Designing a nanobody against a BACON domain-containing protein

The target is a BACON domain-containing protein from Bacteroidota: MKKKVLIALFGLFSFVFTSCSNDENTEDQIAGRTTDTIKLSQNEVNFSSASNSITITTQSKAWWLSGIGLNSDRIDVKKEDMLSENFKVINSEFQVERKDGTNIIITFNPNKTNAERVLYVTLQAGNRFEQIRVLQSK

The starting binder is a nanobody, numbered sequentially along its chain: EVQLVESGGGLVQPGGSLTLSCAASGSISRFNWMAWYRQAPGKKRELVAGITSLGITNYADSVKGRFTISRDNAKNSVYLQMNSLRAEDTAVYYCAVRDVFGIGEIHWGQGTLVTVSS

Predicted starting complex, target first:
């Protein structure tokens, strides 16, 4: 359930927040040190149903892989790869590679299903999360 | 739907301790980030402590050395041990989780109030 946090009261023990996510990213409503060491060159990619590849960059190496998802499926990734500046995660549907710490190379194989697909690649630095979403047409 | 239930808040004197607990519905192993946030009146919600599925922790500077986060996948729970509590720790504390699918959203609990007062 997505809702905005409503902040209405400063009663004795009562806080009501405006619904969370209201436009961009709930990260904007969270205080604290938020140095963005990731700075993705692009966070949303649209592919045709054919085989396609893209390279996305980060400004620094100061992040780790938080996870990879395809539609509703979590992709198993070894802990050592998630923490590595160089890794490849390969299966029959896609390849996600981190090269030299700052390059993320995503290859999506042809979509042979009857529905569009979304590949998610999520990066993390401290409490900051950045996500690449790769949408592939049917 | 993910539901998070916080417990362990209350009134405590400065220098005291509390343990916050958060129980998640479903398997907690799906969440790559579990964390405690807090919000005092008139302030933005801030991270207190977080822990990844890999065991990497992150603490706000104001709580380092006093607070410890841990998670127990068998009990679908995350904990915050708060020691040496100070008046400025008074806030509503929220359990939060984020799934790797990047459906992108933080899932929040309803919050538990911690009041540090003499």

Every structure and binding verdict here comes from computation, and none from experiment.

Round 1. Q: What does Trp33→Tyr, in the binder's CDR1, do to the starting design? A: The variant is far superior by the score and becomes the reference, the design that later changes build on. Tryptophan lies against target Gln124, Asn127 and Phe129, and tyrosine keeps the latter two. The binder shifts: its Arg30 gains a salt bridge to target Asp76, its Phe31 meets target Arg74, and its Val100 moves from target Gly67 to Ser66. The smaller aromatic ring probably lets the neighbouring residues settle more favorably.

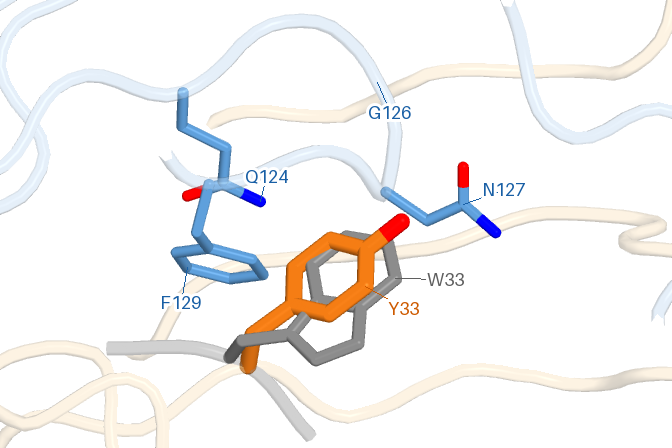
Trp33→Tyr is shown with the old side chain in gray, the new one in orange, and target Gln124, Gly126, Asn127 and Phe129 in blue. In every panel, a dashed line is a polar contact in that particular model; a bond that most other predictions lack is treated as absent in the text.

Round 2. Q: How does the binder fare with Arg30→Gly in CDR1? A: It is inferior by the score, so the reference stands. Arginine pairs its positive charge with target Asp76, whereas glycine has no side chain and makes no lasting contact. The pose also shifts. The missing salt bridge is a likely cause, and glycine may loosen the loop as well.

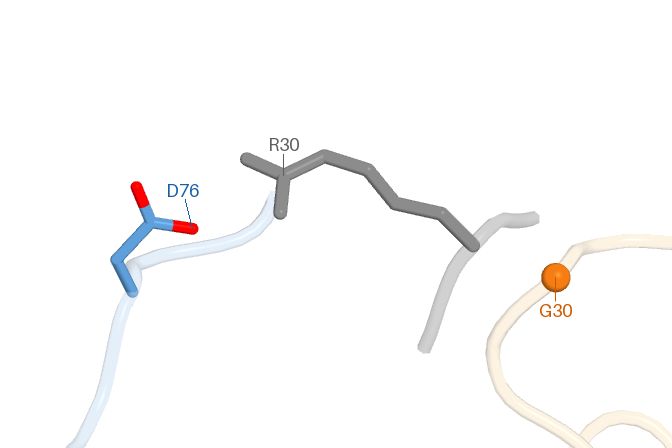
Arg30→Gly is shown with target Asp76.

Round 3. Q: What follows from Thr52→Glu in CDR2? A: By the score this design is far inferior, and threonine stays. The binder's Thr52 only grazes target Trp64 and Gln124. With glutamate, the prediction finds no reliable placement for the binder, so there are no new contacts to read. A longer, charged side chain may be hard to accommodate beside the target's tryptophan ring.

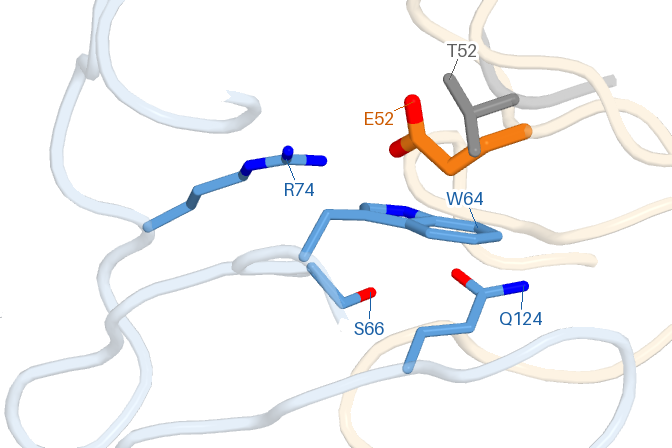
Thr52→Glu appears with target Trp64, Ser66, Arg74 and Gln124.

Round 4. Q: How does Asp99→Asn in CDR3 compare with the reference? A: It proves far inferior by the score and is dropped. Aspartate forms a salt bridge with target Arg74. Asparagine has nearly the same shape but no charge, and the modelled complex becomes uncertain. This suggests that the negative charge matters in this design.

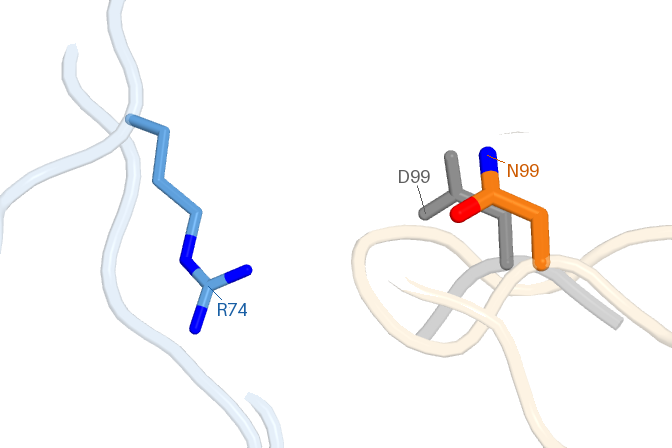
Asp99→Asn is drawn with target Arg74.

Round 5. Q: What happens with Tyr33→Leu + Phe101→Glu, in CDR1 and CDR3? A: The pair is far inferior by the score, and neither change is kept. In the reference, binder Tyr33 rests against target Asn127 and Phe129. Binder Phe101 covers target Gly67, Ile68, Gly69 and Arg74, with a backbone hydrogen bond to Gln131. Without these rings, no dependable pose emerges. Either loss could be responsible, since they come together.

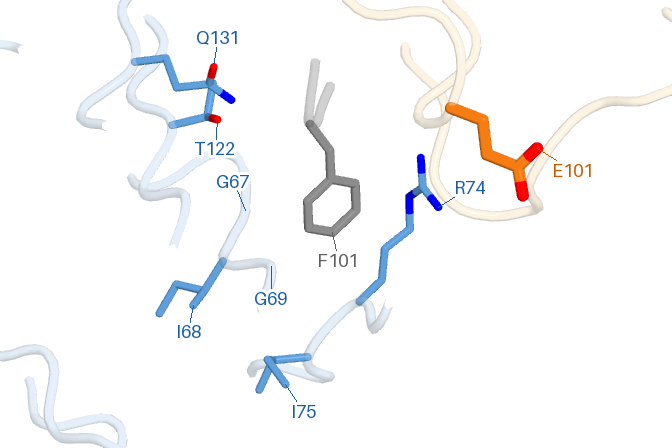
Phe101→Glu is shown with target Gly67, Ile68, Gly69, Arg74 and Gln131, the variant laid onto the earlier design's pose.

Round 6. Q: Where does Val100→Leu + Ile103→Asn, both in CDR3, leave the design? A: The score rates it far inferior, and the reference is unchanged. Binder Val100 sits against target Ser66 and Phe129, and binder Ile103 against target Gln131. The variant cannot be placed with any certainty. Leucine may crowd a space suited to valine, or asparagine may remove useful nonpolar surface, but this round cannot separate the two.

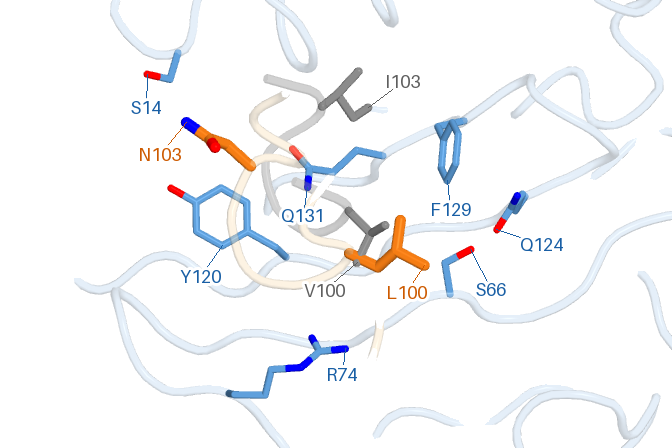
Val100→Leu + Ile103→Asn appears with target residues including Ser66, Phe129 and Gln131.

Round 7. Q: What is the effect of Phe101→Ser alone, in CDR3? A: The result is far inferior by the score, so phenylalanine remains. Its ring lies across the target strand from Gly67 to Gly69 and against Arg74, while the serine variant has no trustworthy pose. Glycines leave a strand's surface open to a broad, flat side chain, and a small polar one probably cannot cover it.

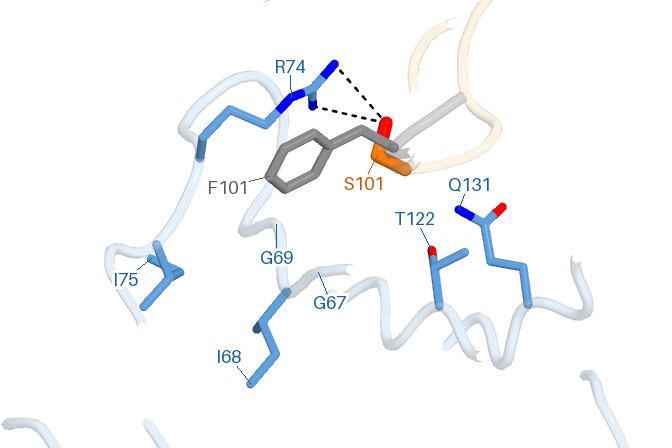
Phe101→Ser is drawn with target Gly67, Ile68, Gly69, Arg74, Ile75, Thr122 and Gln131.

Round 8. Q: What comes of Leu54→Lys + Arg98→Lys, in CDR2 and CDR3? A: This design is superior by the score, and both changes enter the reference. Binder Leu54 touches target Lys79 and Met82. Its replacement keeps the Met82 contact and adds a salt bridge to target Asp76 and a hydrogen bond to the backbone of target Val77. Binder Lys98 stays against target Phe129 but lacks arginine's salt bridge to Glu27. As the pose shifts, binder Phe31 also reaches target Asp76. The new polar contacts at position 54 are a plausible source of the gain, although neither change is tested alone.

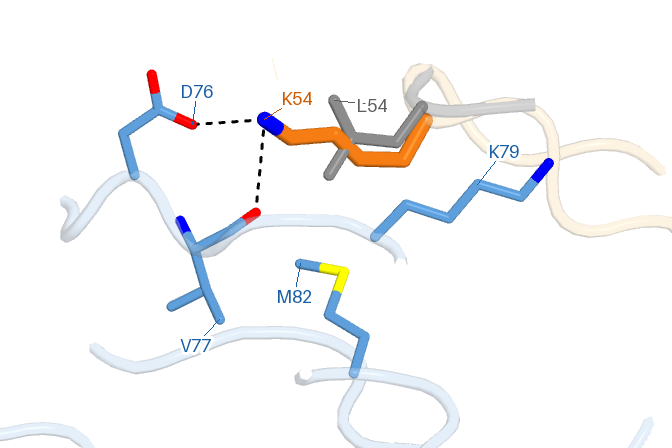
Leu54→Lys is shown with target Asp76, Val77, Lys79 and Met82.

Round 9. Q: How does Ile56→Gln + Gly102→His, in CDR2 and CDR3, turn out? A: It is inferior by the score and is set aside. Binder Ile56 nestles against target Trp64, Lys79, Met82 and Leu83, a largely nonpolar patch, of which glutamine retains only Trp64. Binder Gly102 lightly brushes target Thr122 and Gln131, whereas histidine skims Arg74, and the binder adopts a different pose. Lost hydrophobic packing could explain the result, but so could the added histidine.

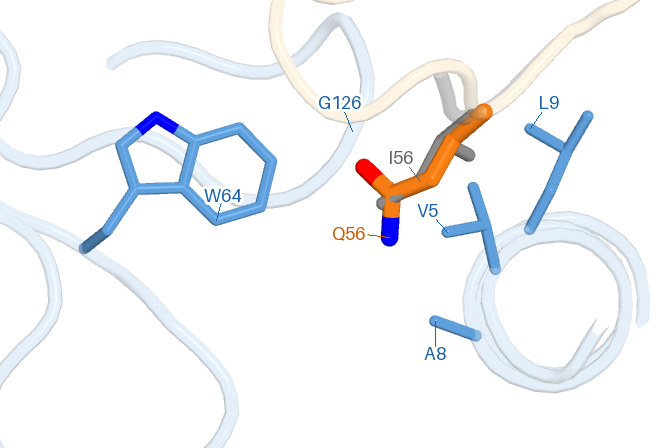
Ile56→Gln appears with target Val5, Ala8, Leu9, Trp64 and Gly126, the old binder laid onto the new pose.

Round 10. Q: What does Ile106→Pro do in CDR3? A: It makes the design far inferior by the score and is not adopted. Isoleucine has no persistent contact with the target here, yet proline leaves the binder's position unresolved. Contacts do not explain this. Proline restricts the backbone and could alter the loop's shape.

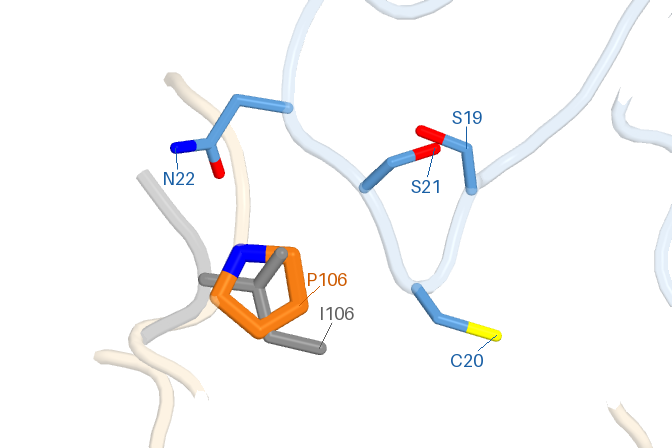
Ile106→Pro is shown with target Ser19, Cys20, Ser21 and Asn22, the variant laid onto the earlier design's pose.

Round 11. Q: And what about Ile106→Thr at the same position? A: Threonine is also far inferior by the score, so isoleucine stays. Neither residue holds a steady contact with the target. The pose shifts, however, and backbone hydrogen bonds disappear between binder Val100 and target Ser66, and between binder Phe101 and target Thr122. Taken with the proline result, this suggests that isoleucine helps support the shape of CDR3.

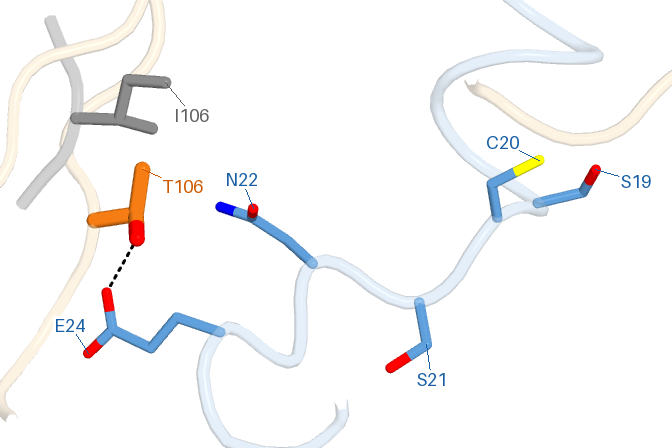
Ile106→Thr is drawn with target Ser19, Cys20, Ser21, Asn22 and Glu24.

Round 12. Q: How does the design respond to Glu105→Gln in CDR3? A: It is about level by the score, and the reference keeps glutamate. Neither side chain engages the target consistently. Although the pose shifts, the charge at this position appears to matter little.

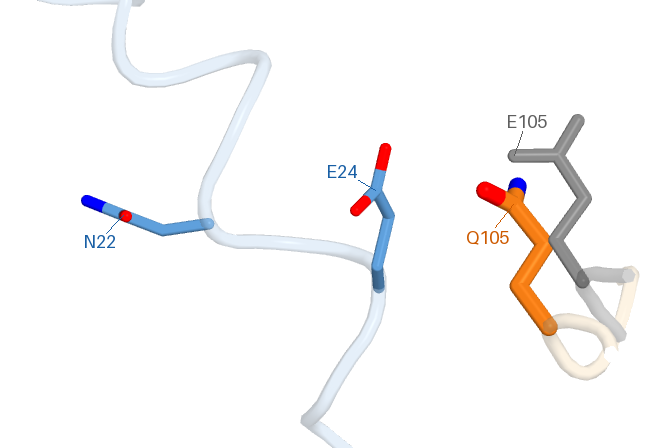
Glu105→Gln appears with target Asn22 and Glu24.

Round 13. Q: What results from Arg30→Tyr in CDR1? A: The score marks it as far inferior, and arginine is retained. Tyrosine cannot reproduce the salt bridge to target Asp76, and the prediction settles on no convincing complex. Since both tiny glycine and bulky tyrosine fall short, positive charge seems more important here than size alone.

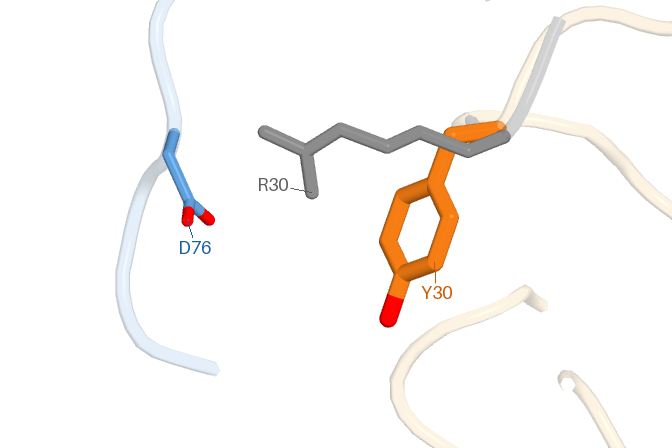
Arg30→Tyr is shown with target Asp76, the variant laid onto the earlier design's pose.

Round 14. Q: Where does Lys98→Ile + Phe101→Thr, both in CDR3, stand against the reference? A: It is far inferior by the score, and both changes are discarded. Binder Lys98 leans on target Phe129. Binder Phe101 covers target Gly67 to Gly69 and Arg74, with backbone hydrogen bonds to Thr122 and Gln131. The variant has no reliable pose. Losing the ring fits the result of round 7, though the change at position 98 may contribute.

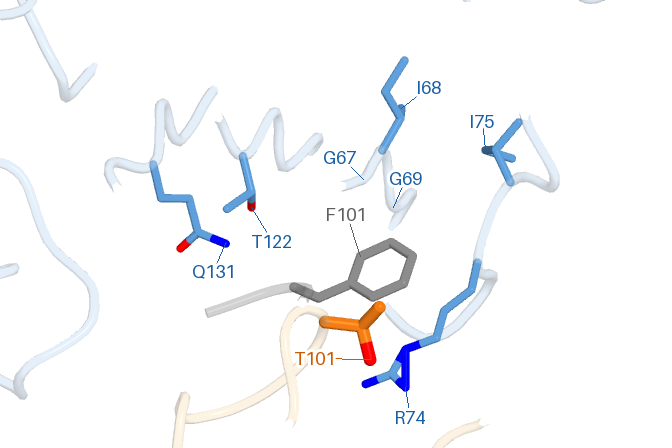
Phe101→Thr is drawn with target Gly67, Ile68, Gly69, Arg74, Thr122 and Gln131, the variant laid onto the earlier design's pose.

Round 15. Q: What happens with Thr52→Lys + Gly102→Leu, in CDR2 and CDR3? A: By the score the pair is far inferior, leaving the reference as it is. Both original residues make only glancing contacts, binder Thr52 with target Trp64 and Gln124, and binder Gly102 with target Thr122 and Gln131. With the larger side chains, the binder's placement is uncertain. Round 3 hints that position 52 tolerates long, charged residues poorly, but leucine's share is unknown.

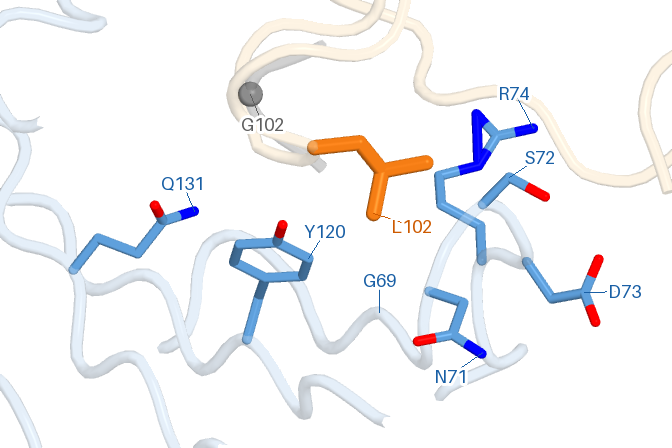
Gly102→Leu appears with target Gly69, Asn71, Ser72, Asp73, Arg74, Tyr120 and Gln131.

Round 16. Q: How does Ile103→Tyr in CDR3 fare? A: It comes out far inferior by the score and is not carried forward. In this reference isoleucine just brushes target Tyr120, and the variant yields no credible pose. So faint a contact does not explain the drop. The larger ring may fit poorly in the loop or against the target.

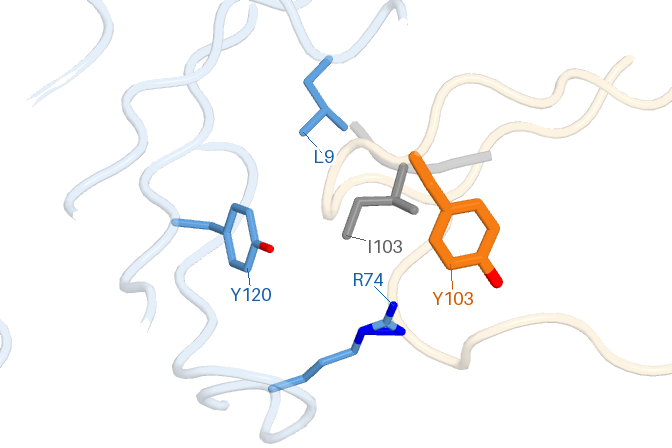
Ile103→Tyr is shown with target Leu9, Arg74 and Tyr120, the variant laid onto the earlier design's pose.

Round 17. Q: What does Tyr33→Trp, restoring the starting residue in CDR1, do now? A: The reversal is far inferior by the score, so tyrosine stays. Tryptophan keeps target Phe129 but trades Asn127 for Gln124. In the shifted pose, binder Lys44 gains contact with target Ala31, but binder Phe31 leaves target Arg74 and Asp76, and binder Lys54 loses its hydrogen bond to target Val77. As in round 1, ring size here seems to govern how the surrounding loops sit.

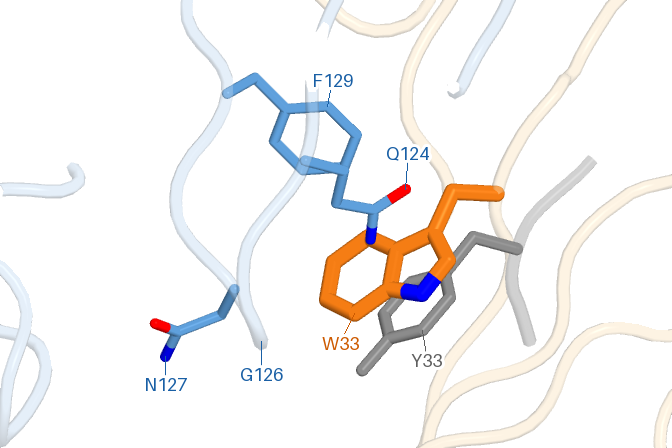
Tyr33→Trp is drawn with target Gln124, Gly126, Asn127 and Phe129.

Round 18. Q: What is the effect of Gly102→Asn in CDR3? A: The variant is superior by the score and becomes the reference. Glycine lightly touches target Thr122 and Gln131, while asparagine has no stable target contact, so the benefit is probably indirect. As the pose shifts, binder Val100 switches its backbone hydrogen bond from target Ser66 to Thr122. Binder Phe101 loses its own backbone bond to Thr122 but meets target Tyr120, and binder Lys44 reaches target Ala31. The salt bridge from binder Asp99 to target Arg74 disappears, so that pairing is evidently not needed in every pose.

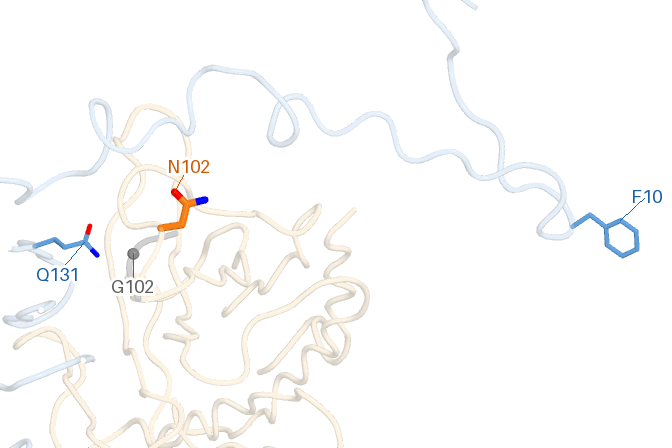
Gly102→Asn appears with target Phe10 and Gln131.

The best design overall carries Trp33→Tyr + Leu54→Lys + Arg98→Lys + Gly102→Asn. It is far superior to the start by the score, and its interface is predicted with confidence. Its sequence is: EVQLVESGGGLVQPGGSLTLSCAASGSISRFNYMAWYRQAPGKKRELVAGITSKGITNYADSVKGRFTISRDNAKNSVYLQMNSLRAEDTAVYYCAVKDVFNIGEIHWGQGTLVTVSS

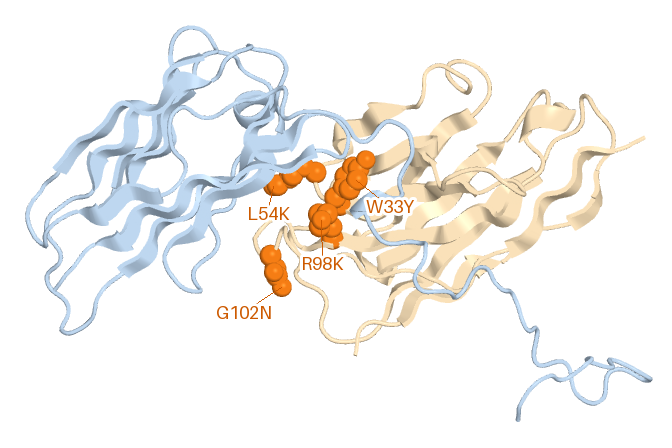
The whole final complex is shown with the target in pale blue, the binder in pale orange, and the side chains that differ from the start as orange spheres.

What, then, does this target want from a binder? The predictions most clearly favor two aromatic residues: tyrosine rather than tryptophan at binder position 33, against target Asn127 and Phe129, and phenylalanine at 101, across the target's Gly67 to Gly69 strand. In CDR2 they favor a compact Thr52 beside target Trp64. On the weaker evidence of paired changes, they also favor Lys54 reaching target Asp76 and Val77, and a hydrophobic Ile56 on the target patch around Trp64, Met82 and Leu83.

Elsewhere in CDR3, the favored design has Lys98, which pairs with target Glu27 in the final model, and Asn102, which seems to act indirectly. It keeps the branched, nonpolar Val100 and Ile103 against target Phe129, and Ile106, which ends up against target Glu27. The binder's framework contributes too, though no round tests it: Tyr37 and Trp108 meet target Ile30, Lys44 and Arg45 meet target Ala31, and Leu47 meets target Asn127.

The predictions argue against removing the ring at binder position 101, putting a long, charged residue at 52, or introducing tyrosine at 103 and proline or threonine at 106. They also favor keeping the binder's charged Arg30 and Asp99, with the caution that both are tested only in earlier references and neither shows its salt bridge in the final model.